The target is a bacterial DUF1499 domain-containing protein.

Target sequence: MSPVPTKLGVFFGYFKPCPDTPNCVSSQATRAGQKIDPISFAGVDRAIAYQVLSEVIAEMPRAEVLVSRIDYIHVEFRSFVFGFLDDTEFALNDTAGRIEVRSASRLGKGDGGTNRKRVEEIRTKFNAKINDLLKR

Starting nanobody, numbered sequentially along its chain: QVQLQESGGGLVQAGGSLRLSCAASGSISNDYSVTWYRQAPGKQREWVATMFSNGVIRYASSVEGRFTLSRDNAKNTVYLQMNSLKPEDTAVYYCNLVEEDDVYWGQGTQVTVSS

All structures and binding effects here come from computation rather than measurement.

The first mutant combines T50K in CDR2 with V98S in CDR3 and is predicted to impair binding severely. In the starting design, the binder's T50 lies against target Q51 and hydrogen-bonds to target E55, while its V98 rests on target A47 and Y50. The mutant has no reliable placement on the target. Lysine may be too long for its site, or serine too small and polar, but the two effects cannot be separated.

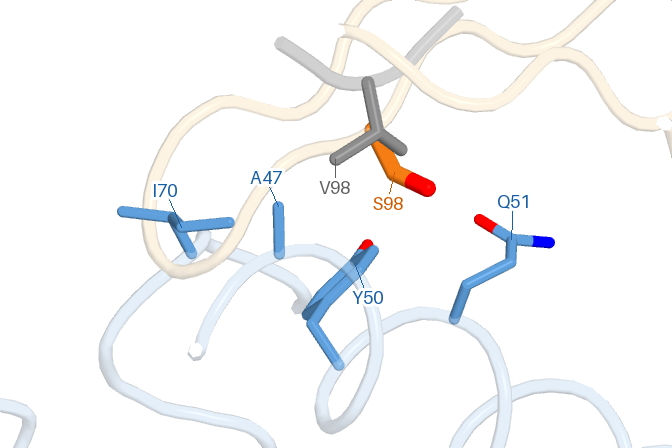
V98S near target A47, Y50, Q51 and I70, laid onto the earlier design's pose, with the old side chain gray, the new one orange and target residues blue. These views use one predicted model apiece and draw its polar contacts as dashes; only those that persist from model to model count as bonds in the text.

R58S, in CDR2, is predicted to be helpful. The arginine forms salt bridges with target E55 and D132 and a hydrogen bond to the backbone of target K129, but it also lies against that lysine, close to its positive charge. Serine gives all this up and only grazes target R136. Meanwhile, the backbone of binder I57 gains a hydrogen bond to R136, and binder T35 settles against target Q51. Relief from repulsion and a closer fit plausibly outweigh the lost salt bridges. This becomes the best design so far.

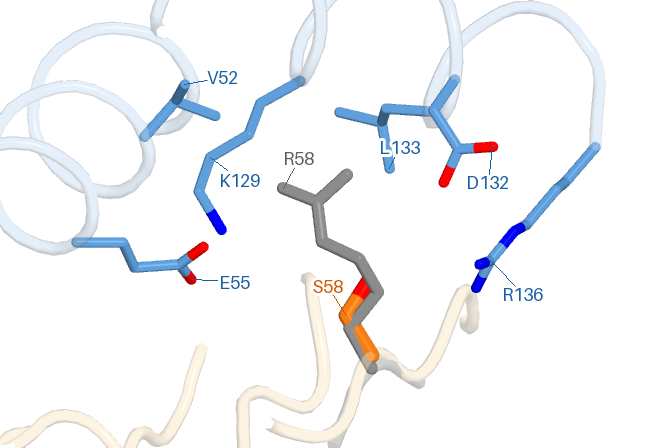
R58S with target E55, K129, D132, L133 and R136.

Adding F52Y, also in CDR2, is predicted to improve binding. Phenylalanine contacts target I48, Q51, V52 and L133. Tyrosine loses I48 but keeps the others, and now both touches and hydrogen-bonds to target E55. Its ring suits the hydrophobic patch, while its hydroxyl can serve the acidic neighbor. F52Y is carried forward with R58S.

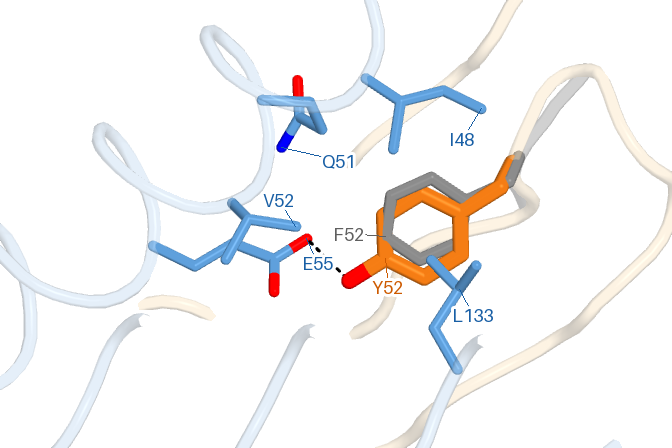
F52Y with target I48, Q51, V52, E55 and L133.

The CDR2 pair V56E and S58E is predicted to be very harmful. Binder V56 leans on target R136 and binder S58 brushes it, so glutamates might seem natural partners. However, no dependable complex emerges. Target E55 and D132 are also nearby and may repel the added negative charges, though either mutation could be responsible.

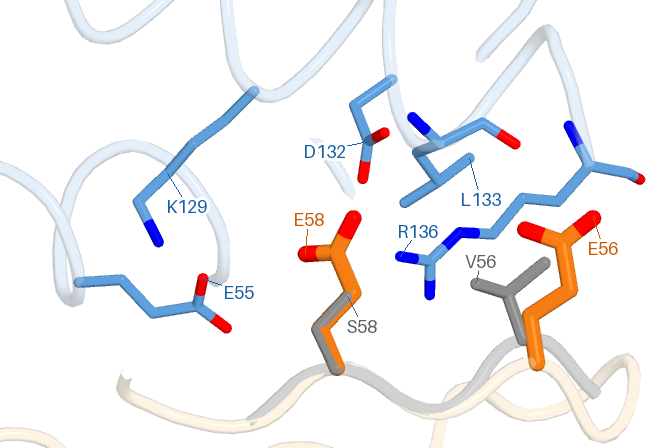
V56E and S58E, laid onto the earlier design's pose, near target E55, K129, D132, L133 and R136.

In CDR3, V103T is predicted to impair binding. Valine sits against target Y50 and I70, whereas threonine retains only Y50, and binder Y52 also loses its packing against target E55. The two side chains have nearly the same shape, so the likely cost is a hydroxyl replacing a methyl group on a hydrophobic surface. Valine stays.

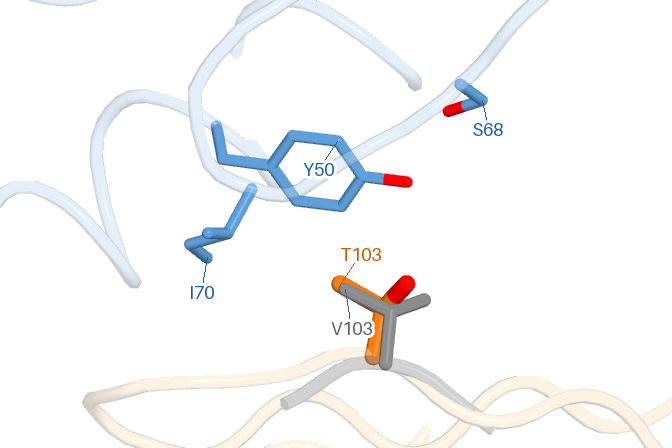
V103T with target Y50, S68 and I70.

Together, S33N in CDR1 and D101Y in CDR3 are predicted to be helpful. Binder S33 has no lasting contact, while asparagine reaches target Q51. Binder D101 forms a salt bridge with target R46, while tyrosine only skims R46 and I70. Elsewhere, the binder's framework residue Y37 trades contact with target A58 for a hydrogen bond to Q51. The backbone of binder E100 gains a hydrogen bond to R46, although its charge comes near that of target D94. A fuller fit around Q51 may explain the gain, but neither mutation can take sole credit. Both join the best design so far.

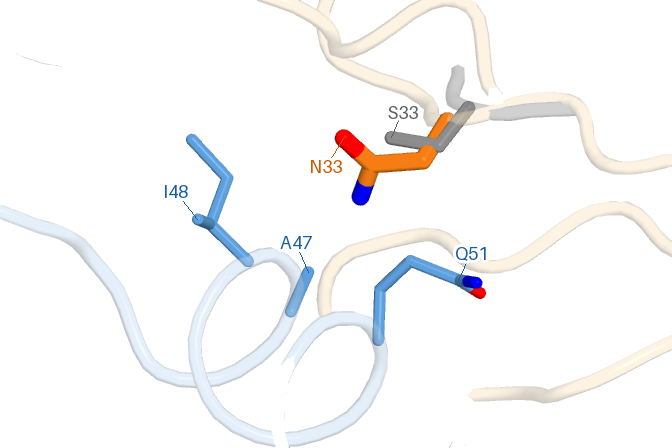
S33N with target A47, I48 and Q51.

A mutant carrying T35Y in CDR1 and V98A in CDR3 is predicted to impair binding greatly. Binder T35 touches and hydrogen-bonds to target Q51, and binder V98 covers target A47 and Y50. With both replaced, the binding pose is uncertain. Tyrosine could crowd Q51 and alanine could leave a gap, and either might be enough.

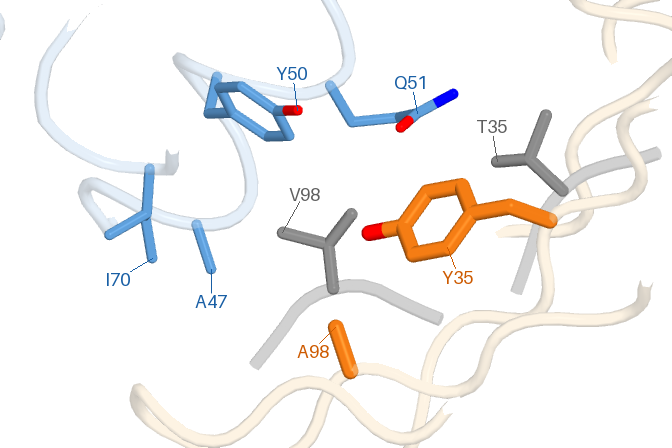
T35Y and V98A near target A47, Y50, Q51 and I70.

The CDR2 mutation I57L is predicted to be harmless, with no clear benefit. Isoleucine contacts the target only through its backbone hydrogen bond to R136, and leucine makes no persistent contact. The unchanged outcome suggests that this bond adds little by itself. Isoleucine is retained.

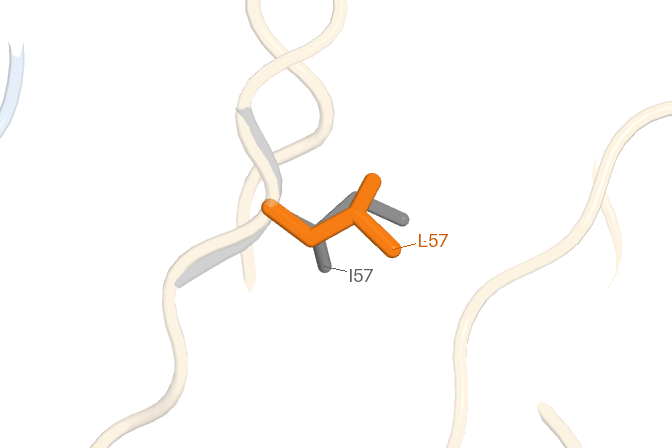
I57L, with no target residue close enough to be drawn.

V103Y is predicted to be very harmful. The binder's valine fits against target Y50 and I70, but with tyrosine the nanobody finds no convincing position. The ring is probably too bulky. Taken with V103T, this suggests that the site needs a side chain that is both compact and nonpolar.

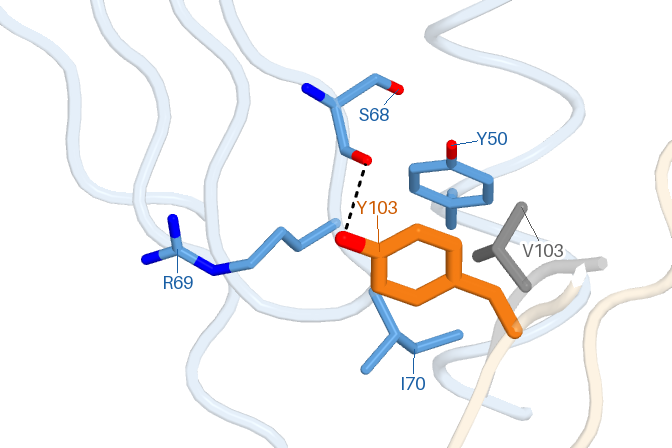
V103Y with target Y50, S68, R69 and I70.

With Y52V, the prediction is a large impairment of binding. The binder's tyrosine spans target Q51, V52, E55 and L133 and hydrogen-bonds to E55, while the valine mutant cannot be placed with confidence. Valine is hydrophobic, but it lacks the hydroxyl and is probably too short to cover this surface.

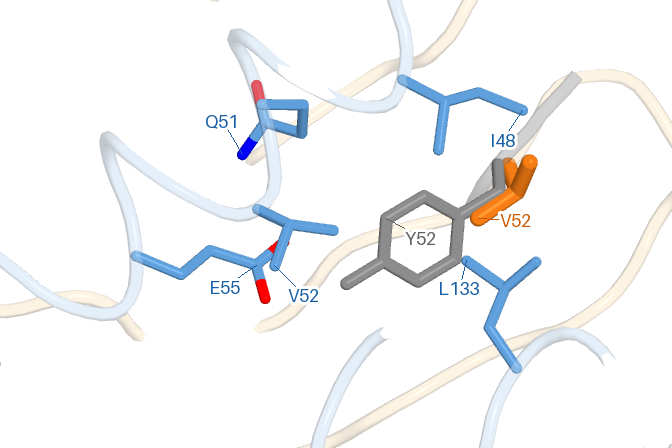
Y52V, laid onto the earlier design's pose, near target I48, Q51, V52, E55 and L133.

Combining D31K in CDR1 with I57L is predicted to be harmless. Binder D31 has no stable contact, and lysine makes only a glancing one with target D45. This time L57 keeps the backbone hydrogen bond to target R136, so leucine does not preclude it. Position 31 seems too peripheral for a charge reversal to matter much. Neither mutation is kept.

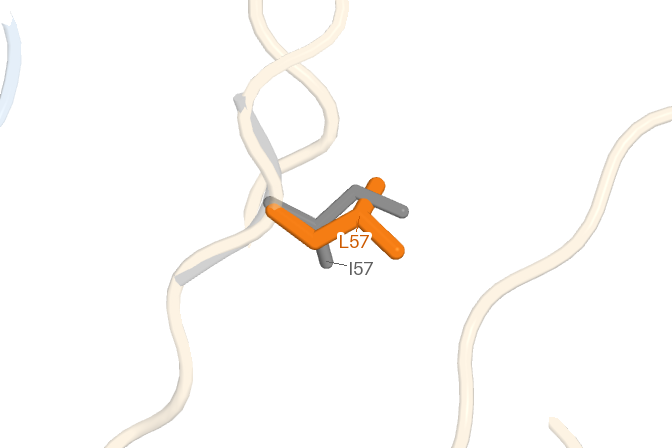
I57L, with no target residue near enough to appear.

Y52W paired with V98L is predicted to impair binding severely. Both mutations enlarge a binder side chain that already meets the target: Y52 at Q51, V52, E55 and L133, and V98 at A47 and Y50. No trustworthy pose results. Overfilling is plausible at either site, and tryptophan also lacks the hydroxyl suited to E55, so the cause remains open.

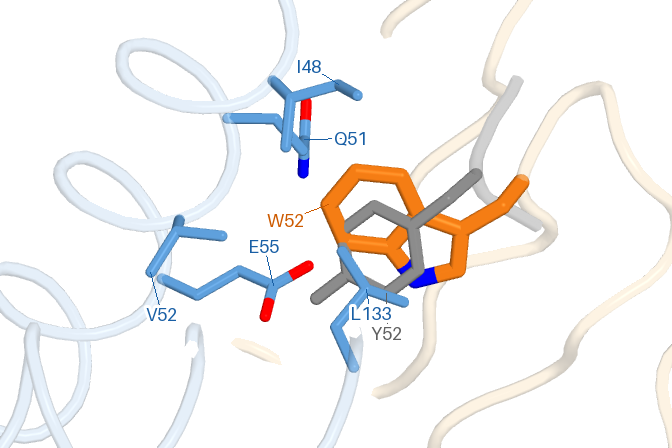
Y52W with target I48, Q51, V52, E55 and L133.

Shortening a CDR3 side chain with E99D is predicted to be harmless. Glutamate and aspartate both make only faint contact with target A47 and I70. The neighboring binder E100 loses its backbone hydrogen bond to target R46 but also moves away from the like charge of target D94, and these effects may cancel. The best design so far keeps E99.

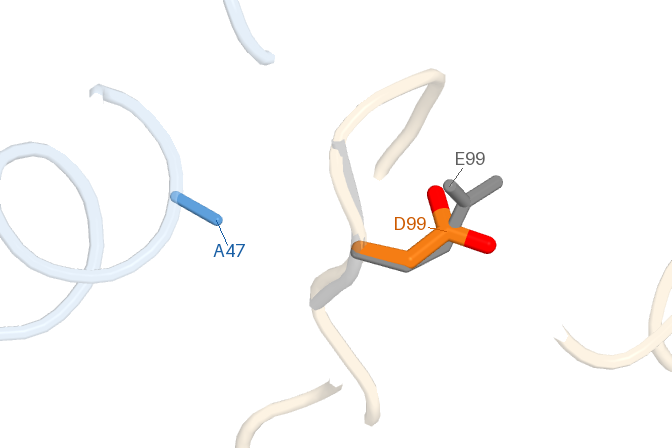
E99D beside target A47.

T50I is predicted to be very harmful. In the best design so far, the binder's threonine lies against target Q51 and hydrogen-bonds to both Q51 and E55. With isoleucine, the complex has no well-defined arrangement. This side chain keeps the branching but is larger and cannot form hydrogen bonds, which probably makes it a poor match for these polar residues.

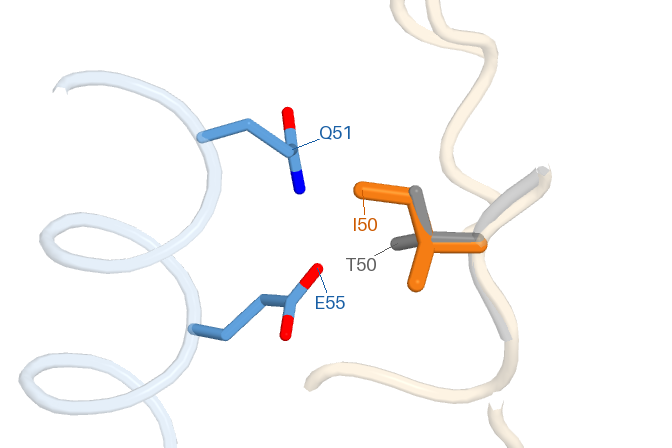
T50I, laid onto the earlier design's pose, near target Q51 and E55.

N33T together with E99D is predicted to impair binding. Threonine still touches target Q51, as asparagine does, and aspartate still grazes target A47 and I70. Binder E100 again loses its hydrogen bond to target R46 and its proximity to D94. Because E99D alone is neutral, the cost probably comes from N33T or from the combination, although the contacts do not show why. The pair is set aside.

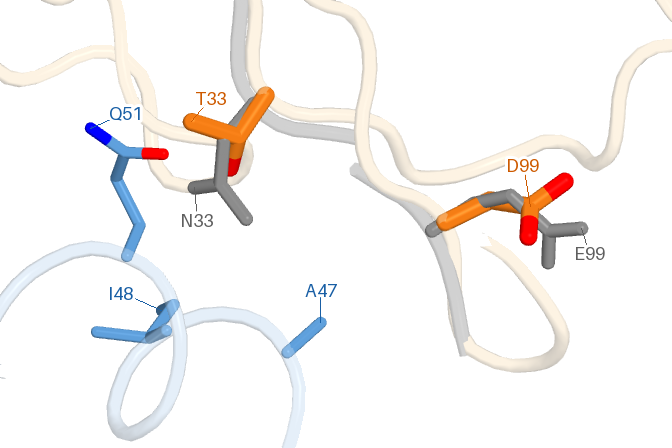
N33T and E99D near target A47, I48 and Q51.

For T50R, the predicted harm to binding is large. Arginine could in principle replace the threonine's hydrogen bonds to target Q51 and E55 with a salt bridge to E55, yet the mutant yields no credible pose. Isoleucine, arginine and the lysine in the earlier double mutant are all larger than threonine, suggesting that space is tight here whatever the charge.

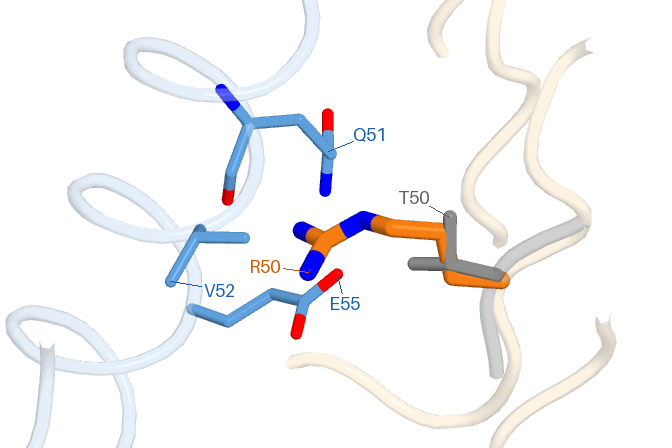
T50R, laid onto the earlier design's pose, near target Q51, V52 and E55.

Y52L is predicted to impair binding greatly. It removes the ring that meets target Q51, V52, E55 and L133, along with the hydrogen bond to E55, and the nanobody's placement becomes uncertain. Phenylalanine supports a complex without a hydroxyl, so the results with leucine and valine point to the flat aromatic ring as the main requirement.

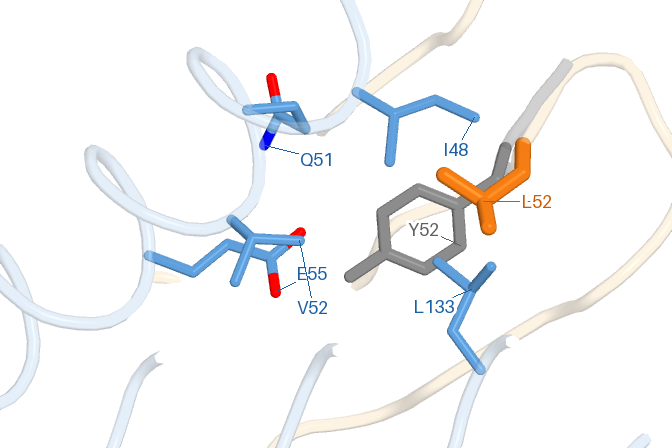
Y52L, laid onto the earlier design's pose, near target I48, Q51, V52, E55 and L133.

The best design overall carries S33N, F52Y, R58S and D101Y. It is predicted to bind far better than the starting nanobody, and its interface is modelled with confidence.

Final sequence: QVQLQESGGGLVQAGGSLRLSCAASGSISNDYNVTWYRQAPGKQREWVATMYSNGVISYASSVEGRFTLSRDNAKNTVYLQMNSLKPEDTAVYYCNLVEEYDVYWGQGTQVTVSS

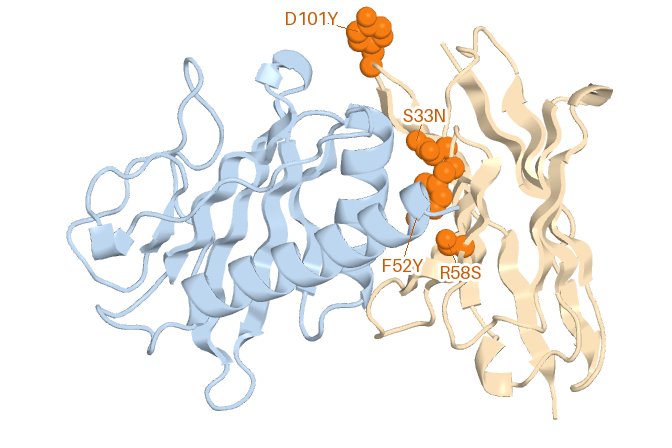
The whole final complex, with the target pale blue, the binder pale orange and the side chains that differ from the start as orange spheres.

The predictions favor a binder that fits closely along the target helix bearing A47, Y50, Q51 and E55. Target Q51 is the hub, touched by binder N33 and hydrogen-bonded by binder T35, Y37 and T50. Binder position 50 favors a small, polar threonine that also bonds to E55. Position 52 favors an aromatic ring against target V52 and L133, with tyrosine best among those tried, probably because it too bonds to E55.

Beside this polar center, compact hydrophobic side chains suit the surface formed by target A47, Y50 and I70. The evidence for valine is direct at binder position 103 but only suggestive at 98, which is never mutated alone. Near target R136, the favored binder has valine at 56 and a small, neutral serine at 58, which hydrogen-bonds to R136 in the final model. Binder W47 against target E55, and binder Q44 bonded to the target backbone around A58 to A63, add framework contacts whose importance is untested. Binder positions 31, 57 and 99 tolerate the substitutions tried without benefiting from them.

The predictions argue against larger side chains at binder position 50, aliphatic ones at 52, polar or bulky ones at 103, and paired glutamates at 56 and 58. They also give no reason to preserve a salt bridge for its own sake: both R58S and the mutant containing D101Y give up such pairing and are still predicted to improve binding.